Q: What are the starting sequences?

A: The target is a PepSY domain-containing protein from Chloroflexota, possibly just one domain of it: MSPSETASQAAQAELARRLNVSAEQIQVVSIESVEWPDASLGCPQPGQMYIQVITPGYKVTLSAAGQRYEVHTDLKGRAVMCR

The binder is an antibody Fv: VH: EVQLVESGGGLIQPGGSLRLSCVVSGFSFNNNSLSWIRQAPGKGLEWVSVIYLSGSTHYADSVKGRFTISRDSSQNTLYLQMNSLRAEDTAVYYCARDGGGFDAWGQGTLVTVSS VL: DIQMTQSPSPLSASVGDRVTITCQASQDVSDYLNWYQQKPGKAPKLLIHDASTLQAGVPSRFSGSGSGTDFTFTISSLQPEDIATYYCQQDDDEPYTFGGGTKVEIK

The two are predicted to dock like this:
């Protein structure tokens, strides 16, 4: 499985978990390759420290029931949502 | 070098059918959903339809049941099949890439629905 | 459907003027608000996505701000090449809807 396919699947799974729906109900709008500045994947939490290493990953835009969501990933399938 | 090129527009009578094509290059259907967006002469922009990476399709209410979006990944081509055309469907039709905003557009193809 | 109301339209200004266009959504769209420039006979061009993020290659005189329902697009110093119609568009919820456009002209 390519890194972008891994990221897409991880992003869908994370949003599905958060919305309590099946991942098959989530559409992928776009997948963009990004170099995140650190291990927060562009979603830093106030007061937290992150390893300051450029972290390759993806910005995955998803749609669930027509509503848009953004999930950030690394190459290994770790997925976070800033909101 | 992202490019989208629409074709298939023309003059058609009400009730007729027309198929638009959009040939894409410089990006993969695996990375971006694609939409059709139209603009009636002298008017604003209206989103018409999307095809998502999975192949799932969604439509504006004004075209549901009459228009069908589809794609052929082997030909890098997006289609819009338009049936039961009405005068209010007269517009320039754009295909557009969705990358968190419609960040690449074709130059459009004109559809005129008139007697 | 989320209605997008743009003002003013039309707008006349002089070269060098600060130009402000507003866009109001009929419900909260968070920051899922885009701005497009369209010149006569051409396709729209995305200038700003997510309310305030400039697309690559877009001049810094263009800016956007706002969240929720009220959004502002600004040209800090109008140039002759900025003659165009500007559209806002929400992509928070389908159907993705556009404002009515603001035609910007030079006096």
């Amino acid at each position: 499985m390519s890194p972008s396919e891994t990221a897409s699947q991880a992003a869908q799974a994370e949003l599905a978990r958060r919305l309590n729906v099946s991942a098959e109900q989530i559409q992928v709008v776009s997948i963009e390759s990004v170099e995140w500045p650190d291990a927060s994947l562009g979603c830093p939490q106030p007061g937290q420290m992150y390893i300051q290493v450029i972290t390759p990953g993806y910005k995955v835009t998803l749609s669930a029931a027509g509503q848009r969501y953004e999930v950030h990933t690394d190459l290994k399938g770790r997925a976070v949502m800033c909101r | 070098e992202v490019q989208l090129v629409e074709s298939g527009g023309g003059l058609i009578q009400p009730g007729g059918s027309l198929r638009l094509s959009c040939v894409v290059s410089g990006f993969s259907f695996n990375n971006n959903s694609l939409s059709w967006i139209r603009q009636a002469p002298g008017k604003g922009l209206e989103w018409v339809s999307v095809i998502y990476l999975s192949g799932s399709t969604h439509y504006a209410d004004s075209v549901k049941g009459r228009f069908t979006i589809s794609r052929d990944s082997s030909q890098n081509t997006l289609y819009l099949q338009m049936n039961s055309l009405r005068a209010e469907d007269t517009a320039v039709y754009y295909c557009a890439r969705d990358g968190g905003g419609f960040d690449a557009w074709g130059q459009g193809t004109l559809v005129t629905v008139s007697s | 459907d989320i209605q997008m109301t743009q003002s003013p339209s039309p707008l006349s200004a002089s070269v060098g003027d600060r130009v402000t266009i507003t866009c109001q959504a009929s419900q909260d769209v968070s920051d899922y608000l885009n701005w497009y420039q369209q010149k006569p006979g051409k396709a729209p061009k995305l200038l700003i996505h997510d309310a305030s993020t400039l697309q690559a290659g877009v001049p810094s005189r263009f800016s956007g701000s706002g969240s929720g329902t009220d959004f502002t697009f600004t040209i800090s110093s109008l140039q002759p090449e900025d003659i165009a119609t500007y559209y806002c568009q929400q992509d928070d919820d389908e159907p993705y809807t556009f404002g009515g456009g603001t035609k910007v002209e030079i006096k």

Q: Where does it sit?

A: On target strand residues Q27 to I31, S63 and Q67 to E70, and loop residues A65, G66 and R83. The heavy chain runs along Q27 to I31, while light CDR-L3 meets G66 and R68. All structures and binding effects here are computed, not measured. Numbering is sequential along each chain, and residues not marked heavy or light are the target's.

Q: Is light D92S likely to strengthen binding?

A: Yes, likely. Both aspartate and serine at this CDR-L3 position make a backbone-to-backbone hydrogen bond with target R68, so the contacts don't explain the gain. Removing a charge from a run of acidic residues may help. This variant becomes the current lead.

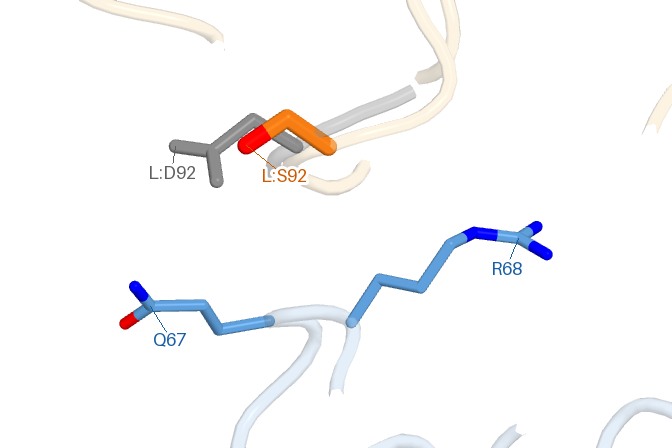
Light D92S near target Q67 and R68, with the old side chain gray, the new one orange and target residues blue. These views use one predicted model apiece and draw its polar contacts as dashes; the text counts only contacts that most of the models share.

Q: How would you describe the impact of light D93L+E94V?

A: Strongly positive, most likely. Light D93 only grazes target G66 and Q67, whereas leucine packs against both. Light V94 keeps the glutamate's packing and backbone hydrogen bond with G66. Light S92 also gains hydrogen bonds to Q67, and heavy S56 to Q27. This uncharged patch seems to suit nonpolar side chains better than acids, though neither substitution can be credited alone. Both join the current lead.

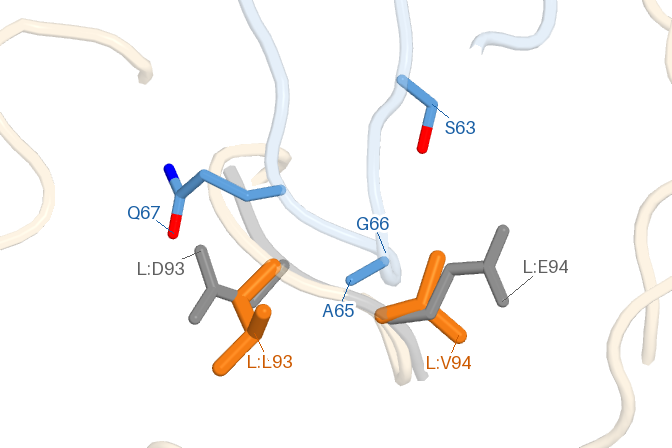
Light D93L+E94V near target G66 and Q67.

Q: State how heavy L53K alters the interaction.

A: It is predicted to be greatly diminished. Heavy L53, in CDR-H2, rests on target V28 and I31 and forms a backbone hydrogen bond with V28. The lysine variant cannot be placed reliably, perhaps because a charged side chain covers that hydrophobic patch poorly. Leucine stays.

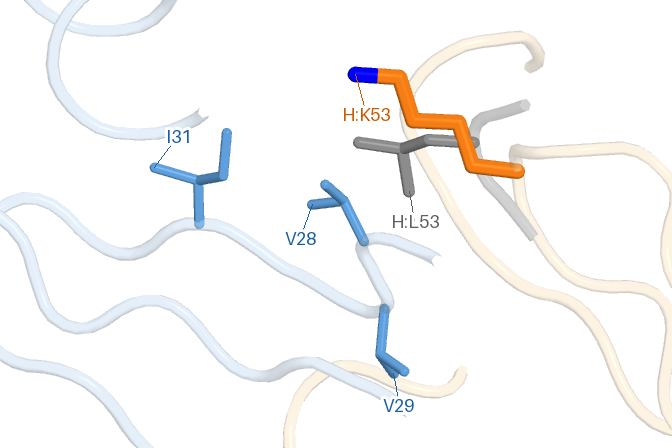
Heavy L53K near target V28, V29 and I31.

Q: Is heavy G100R likely to strengthen binding?

A: No, it probably weakens it greatly. The CDR-H3 glycine just brushes target S30. Arginine forms a salt bridge with E32 but presses against the like-charged K59. Heavy S33 gains a hydrogen bond to V28, while heavy L53 loses its own and heavy D98 comes off V29. Repulsion and disturbed strand contacts may outweigh the salt bridge, so glycine stays.

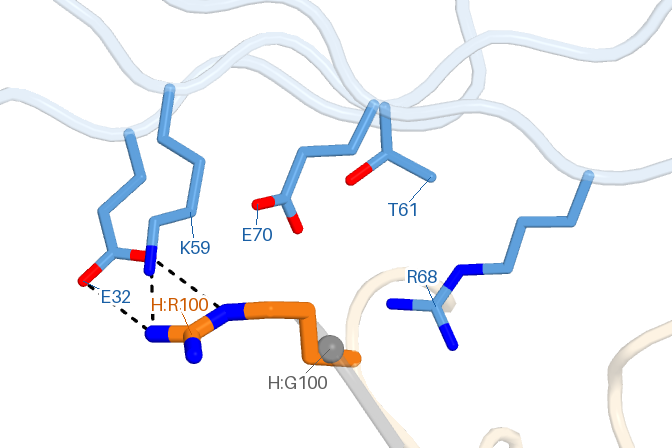
Heavy G100R near target E32 and K59.

Q: How would you describe the impact of heavy D98N + light D91N?

A: Strongly negative, most likely. In the current lead, these CDR-H3 and CDR-L3 aspartates both form salt bridges with target R68, and heavy D98 also packs on V29. With asparagines, no dependable binding arrangement emerges. They are similar in shape but neutral, which suggests that charge matters around R68, without showing which acid matters more. Both aspartates remain.

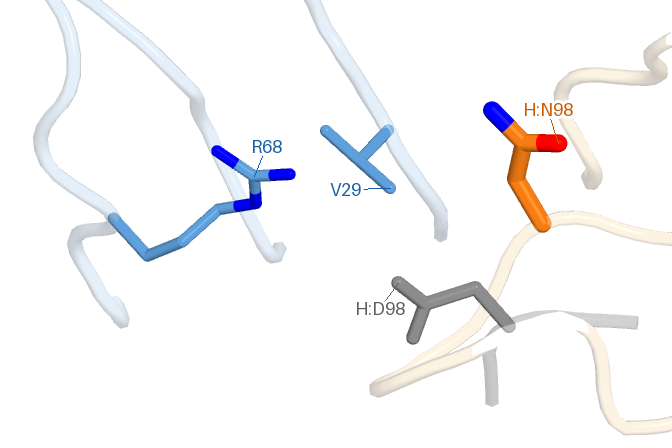
Heavy D98N near target V29 and R68.

Q: State how heavy S33R alters the interaction.

A: It is expected to be much diminished. Heavy S33, in CDR-H1, lies against target V29 and hydrogen-bonds to its backbone through both main chain and side chain. The arginine variant has no well-defined placement. A long side chain probably cannot fit so close to the strand, and serine is kept.

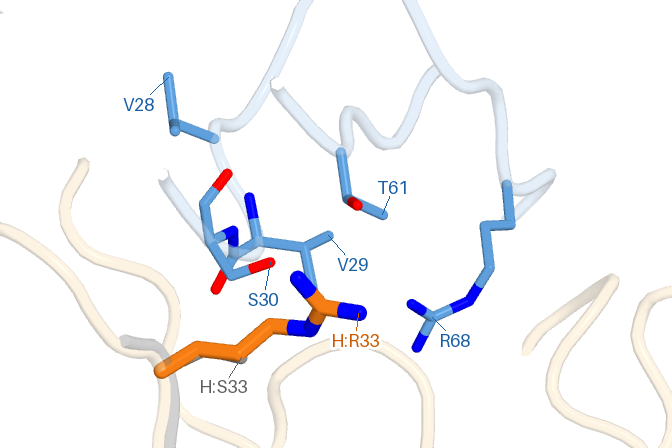
Heavy S33R, laid onto the earlier design's pose, near target V29, S30 and R68.

Q: Is heavy Y52G+S54L likely to strengthen binding?

A: No, it probably weakens it sharply. In CDR-H2, heavy Y52 covers target Q27, V29 and S63, and heavy S54 hydrogen-bonds to Q27. The variant removes both the ring and that hydroxyl, and its position on the target becomes uncertain. Either loss could be responsible, and neither substitution is kept.

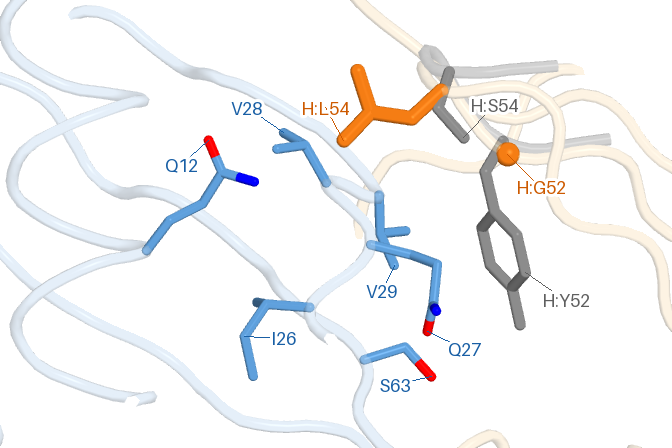
Heavy Y52G+S54L near target Q27, V29 and S63.

Q: How would you describe the impact of light S92W?

A: Negative, most likely. Tryptophan keeps the backbone bond to target R68 and packs on Q67, but gives up serine's hydrogen bonds to Q67. Bulk appears a poor substitute for those polar contacts, so serine stays.

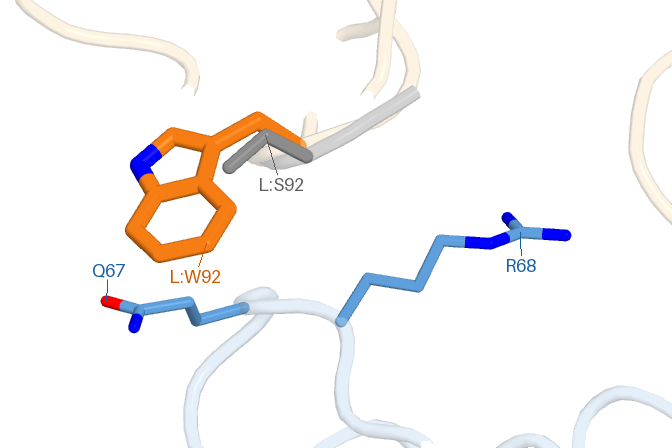
Light S92W near target Q67 and R68.

Q: State how light Y32S alters the interaction.

A: It is predicted to be diminished. The CDR-L1 tyrosine packs against target R68 and hydrogen-bonds to the backbone of E70. Serine hardly reaches R68 and loses the bond, so its hydroxyl is apparently too far away to stand in for tyrosine's. The current lead is unchanged.

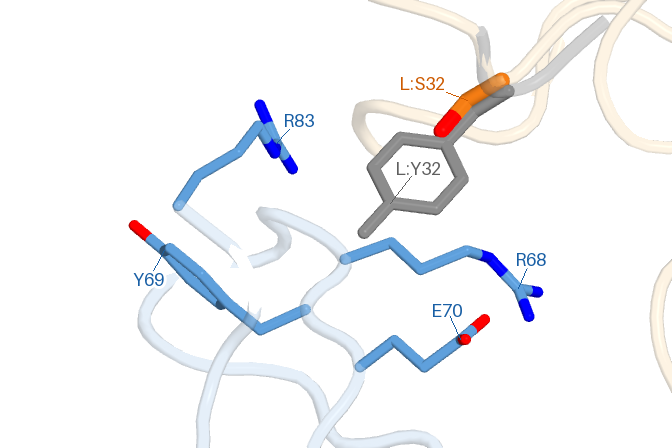
Light Y32S near target R68 and E70.

Q: Is heavy S33E likely to strengthen binding?

A: No, it probably weakens it. Glutamate still packs on target V29 and adds a salt bridge with R68, but serine's hydrogen bonds to V29 disappear. The neighbors adjust: heavy L53 bonds to V29 and packs on S30, heavy Y52 bonds to S63, and heavy D98 leaves V29. A close fit to the strand seems worth more than another charge pair, so serine remains.

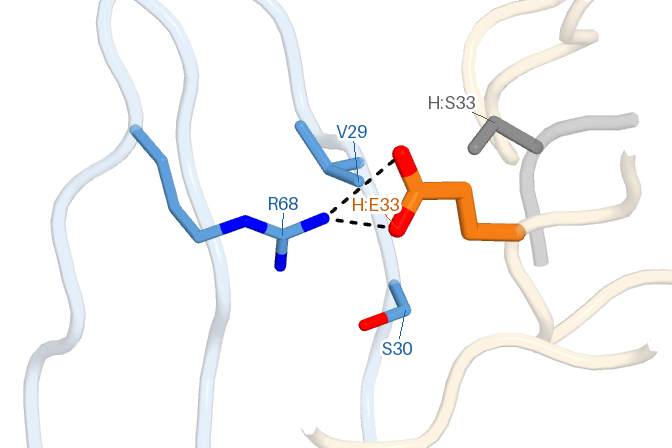
Heavy S33E near target V29, S30 and R68.

Q: How would you describe the impact of light L93V+Y96V?

A: Very negative, most likely. Light V93 only skims target G66 and Q67, where leucine packs. Light V96 loses tyrosine's hydrogen bond to R68 and has no lasting target contact. Heavy L53 also loses its bond to V28, and heavy S56 its packing on Q27. Both valines look too short, though their effects cannot be separated. Neither is kept.

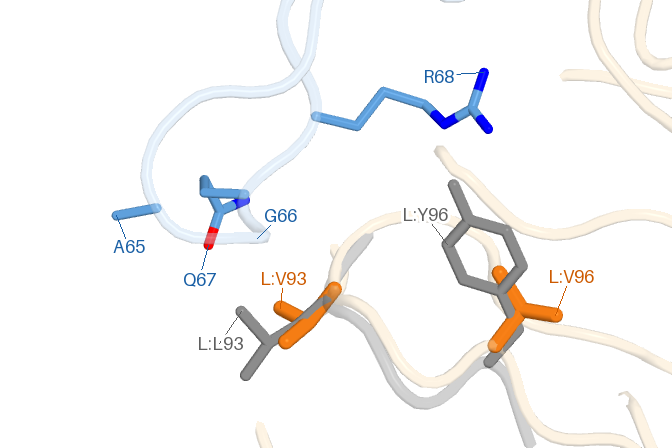
Light L93V+Y96V near target G66, Q67 and R68.

Q: State how heavy L53F alters the interaction.

A: It is expected to be diminished. Phenylalanine still covers target V28 and I31, but its backbone bond moves from V28 to V29. Heavy S54 takes over the bond to V28 and heavy Y52 gains one to S63, while heavy S33 loses a bond to V29 and heavy D98 its packing there. The ring seems to shift the loop along the strand, so hydrophobicity alone may not suffice. Leucine stays.

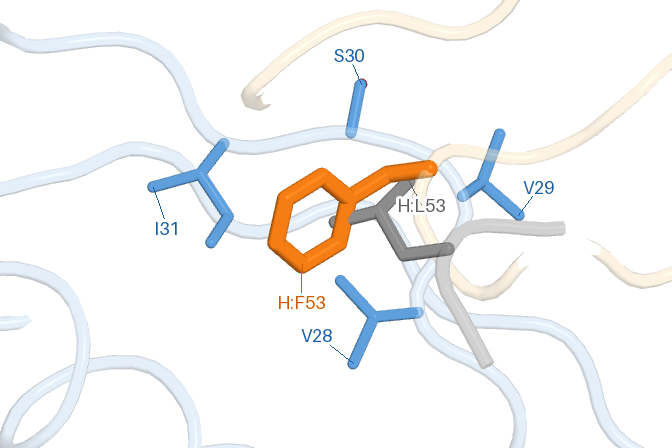
Heavy L53F near target V28, V29 and I31.

Q: Is light Y32W likely to strengthen binding?

A: Yes, likely. Tryptophan gives up tyrosine's hydrogen bond to target E70 but extends the packing from R68 across Y69, E70 and R83. Light D50 also gains a salt bridge with R83. Together with the serine result, this suggests that broad coverage matters more here than a hydroxyl. Tryptophan joins the current lead.

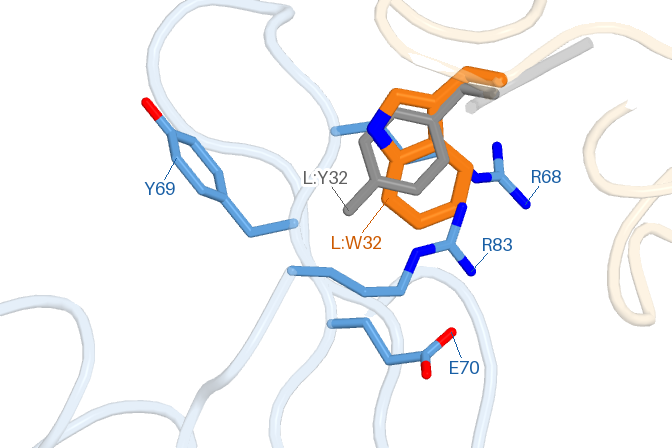
Light Y32W near target R68, Y69, E70 and R83.

Q: How would you describe the impact of heavy S33Y?

A: Strongly negative, most likely. Serine's snug, hydrogen-bonded contact with target V29 gives way to a complex that cannot be modelled with confidence. Positive, negative and aromatic replacements all fare worse here, which points to size as the shared problem. Serine is retained.

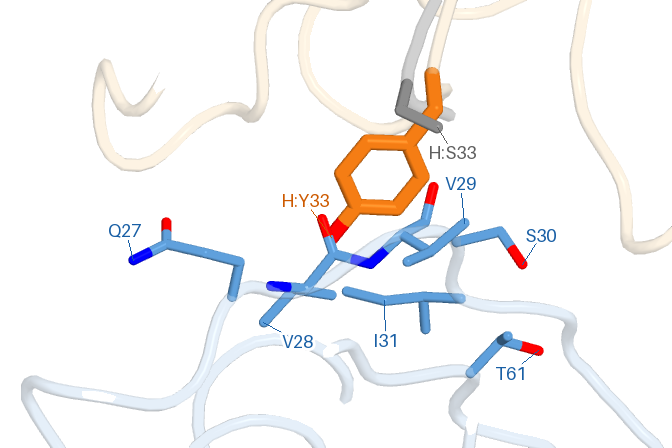
Heavy S33Y, laid onto the earlier design's pose, near target V28, V29 and S30.

Q: State how heavy L53R + light S92D alters the interaction.

A: It is predicted to be diminished. Heavy R53 packs on target V28 and reaches S8 with a hydrogen bond, but loses leucine's I31 packing and backbone bond to V28. Light D92 keeps bonds to Q67 and R68, though not the backbone bond to Q67. Light D91 gains a backbone bond to R68, and heavy S56 loses its bond to Q27. Either substitution could contribute, and the contacts don't establish why this pair fares less badly than heavy L53K. Neither is kept.

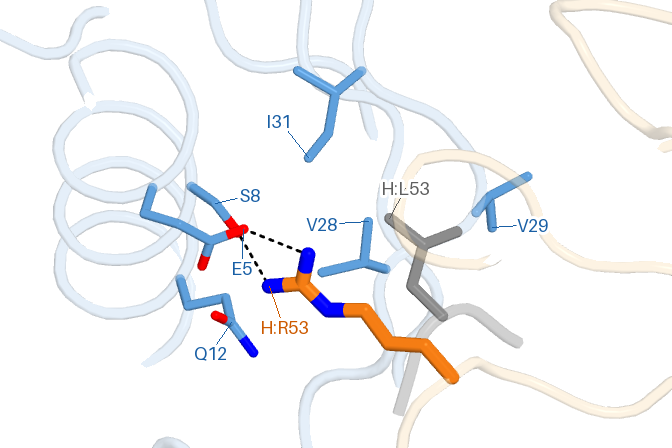
Heavy L53R near target S8, V28 and I31.

Q: Is heavy Y52Q likely to strengthen binding?

A: No, it probably weakens it greatly. Glutamine makes only glancing contact with target Q27, V29 and S63, which the tyrosine ring covers. Heavy S56 loses its bond to Q27 and heavy D98 its packing on V29, although light D91 gains a backbone bond to R68. The flat ring appears to support the surrounding contacts too, so tyrosine stays.

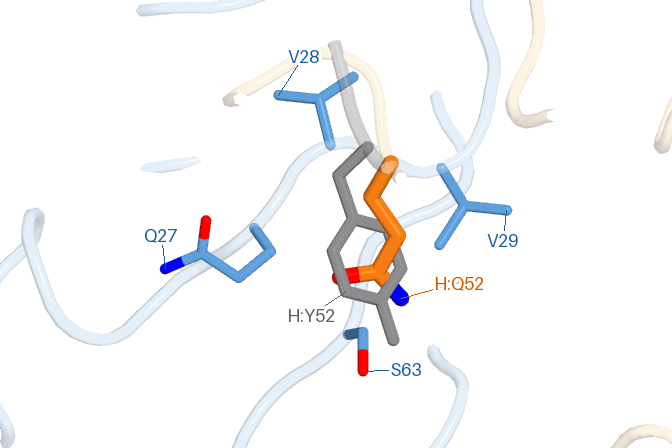
Heavy Y52Q near target Q27, V29 and S63.

Q: How would you describe the impact of heavy N31K?

A: Negligible, most likely. Asparagine and lysine at this CDR-H1 position make the same backbone hydrogen bond with target I31, which may explain why the side chain makes little difference. The current lead keeps asparagine.

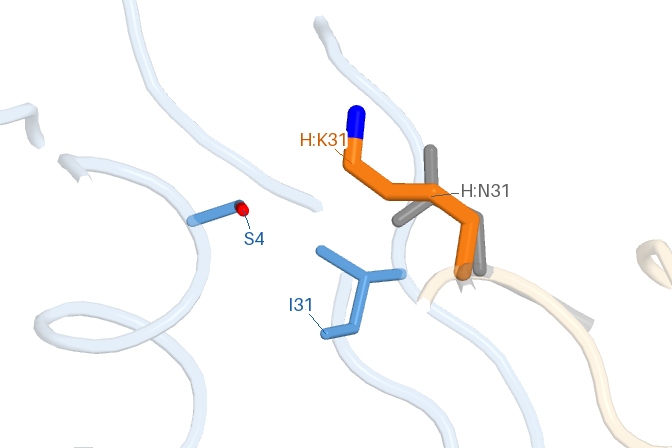
Heavy N31K near target S4 and I31.

Q: Which design is best overall?

A: The one carrying light Y32W+D92S+D93L+E94V, with the heavy chain unchanged. Its interface is confidently modelled, and it is predicted to bind far better than the starting design: VH: EVQLVESGGGLIQPGGSLRLSCVVSGFSFNNNSLSWIRQAPGKGLEWVSVIYLSGSTHYADSVKGRFTISRDSSQNTLYLQMNSLRAEDTAVYYCARDGGGFDAWGQGTLVTVSS VL: DIQMTQSPSPLSASVGDRVTITCQASQDVSDWLNWYQQKPGKAPKLLIHDASTLQAGVPSRFSGSGSGTDFTFTISSLQPEDIATYYCQQDSLVPYTFGGGTKVEIK

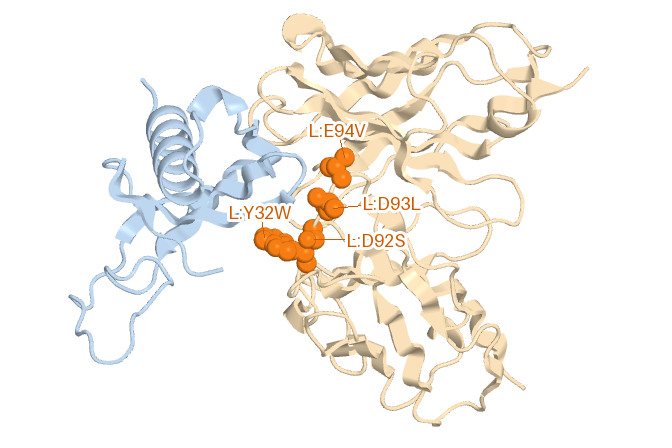
The whole final complex, with the target pale blue, the binder pale orange and side chains that differ from the start as orange spheres.

Q: What does this target want from a binder?

A: Along target Q27 to I31, the predictions favor a close fit to the strand: a small serine at heavy 33, tyrosine's ring at heavy 52 and leucine at heavy 53, with heavy S54 and S56 bonding to Q27. Heavy 31 contributes through its backbone and tolerates lysine.

Around target R68, they favor keeping the acidic pair heavy D98 and light D91, together with light Y96, and a broad tryptophan at light 32 that extends to R83. Beside G66 and Q67, they favor a small polar residue at light 92 and the nonpolar pair light L93 and V94.

They disfavor larger side chains at heavy 33, a positive charge or a ring at heavy 53, arginine at heavy 100, bulk at light 92, and losing the aromatic ring at heavy 52 or light 32. In these predictions, a new salt bridge does not make up for disturbing the fit along the strand.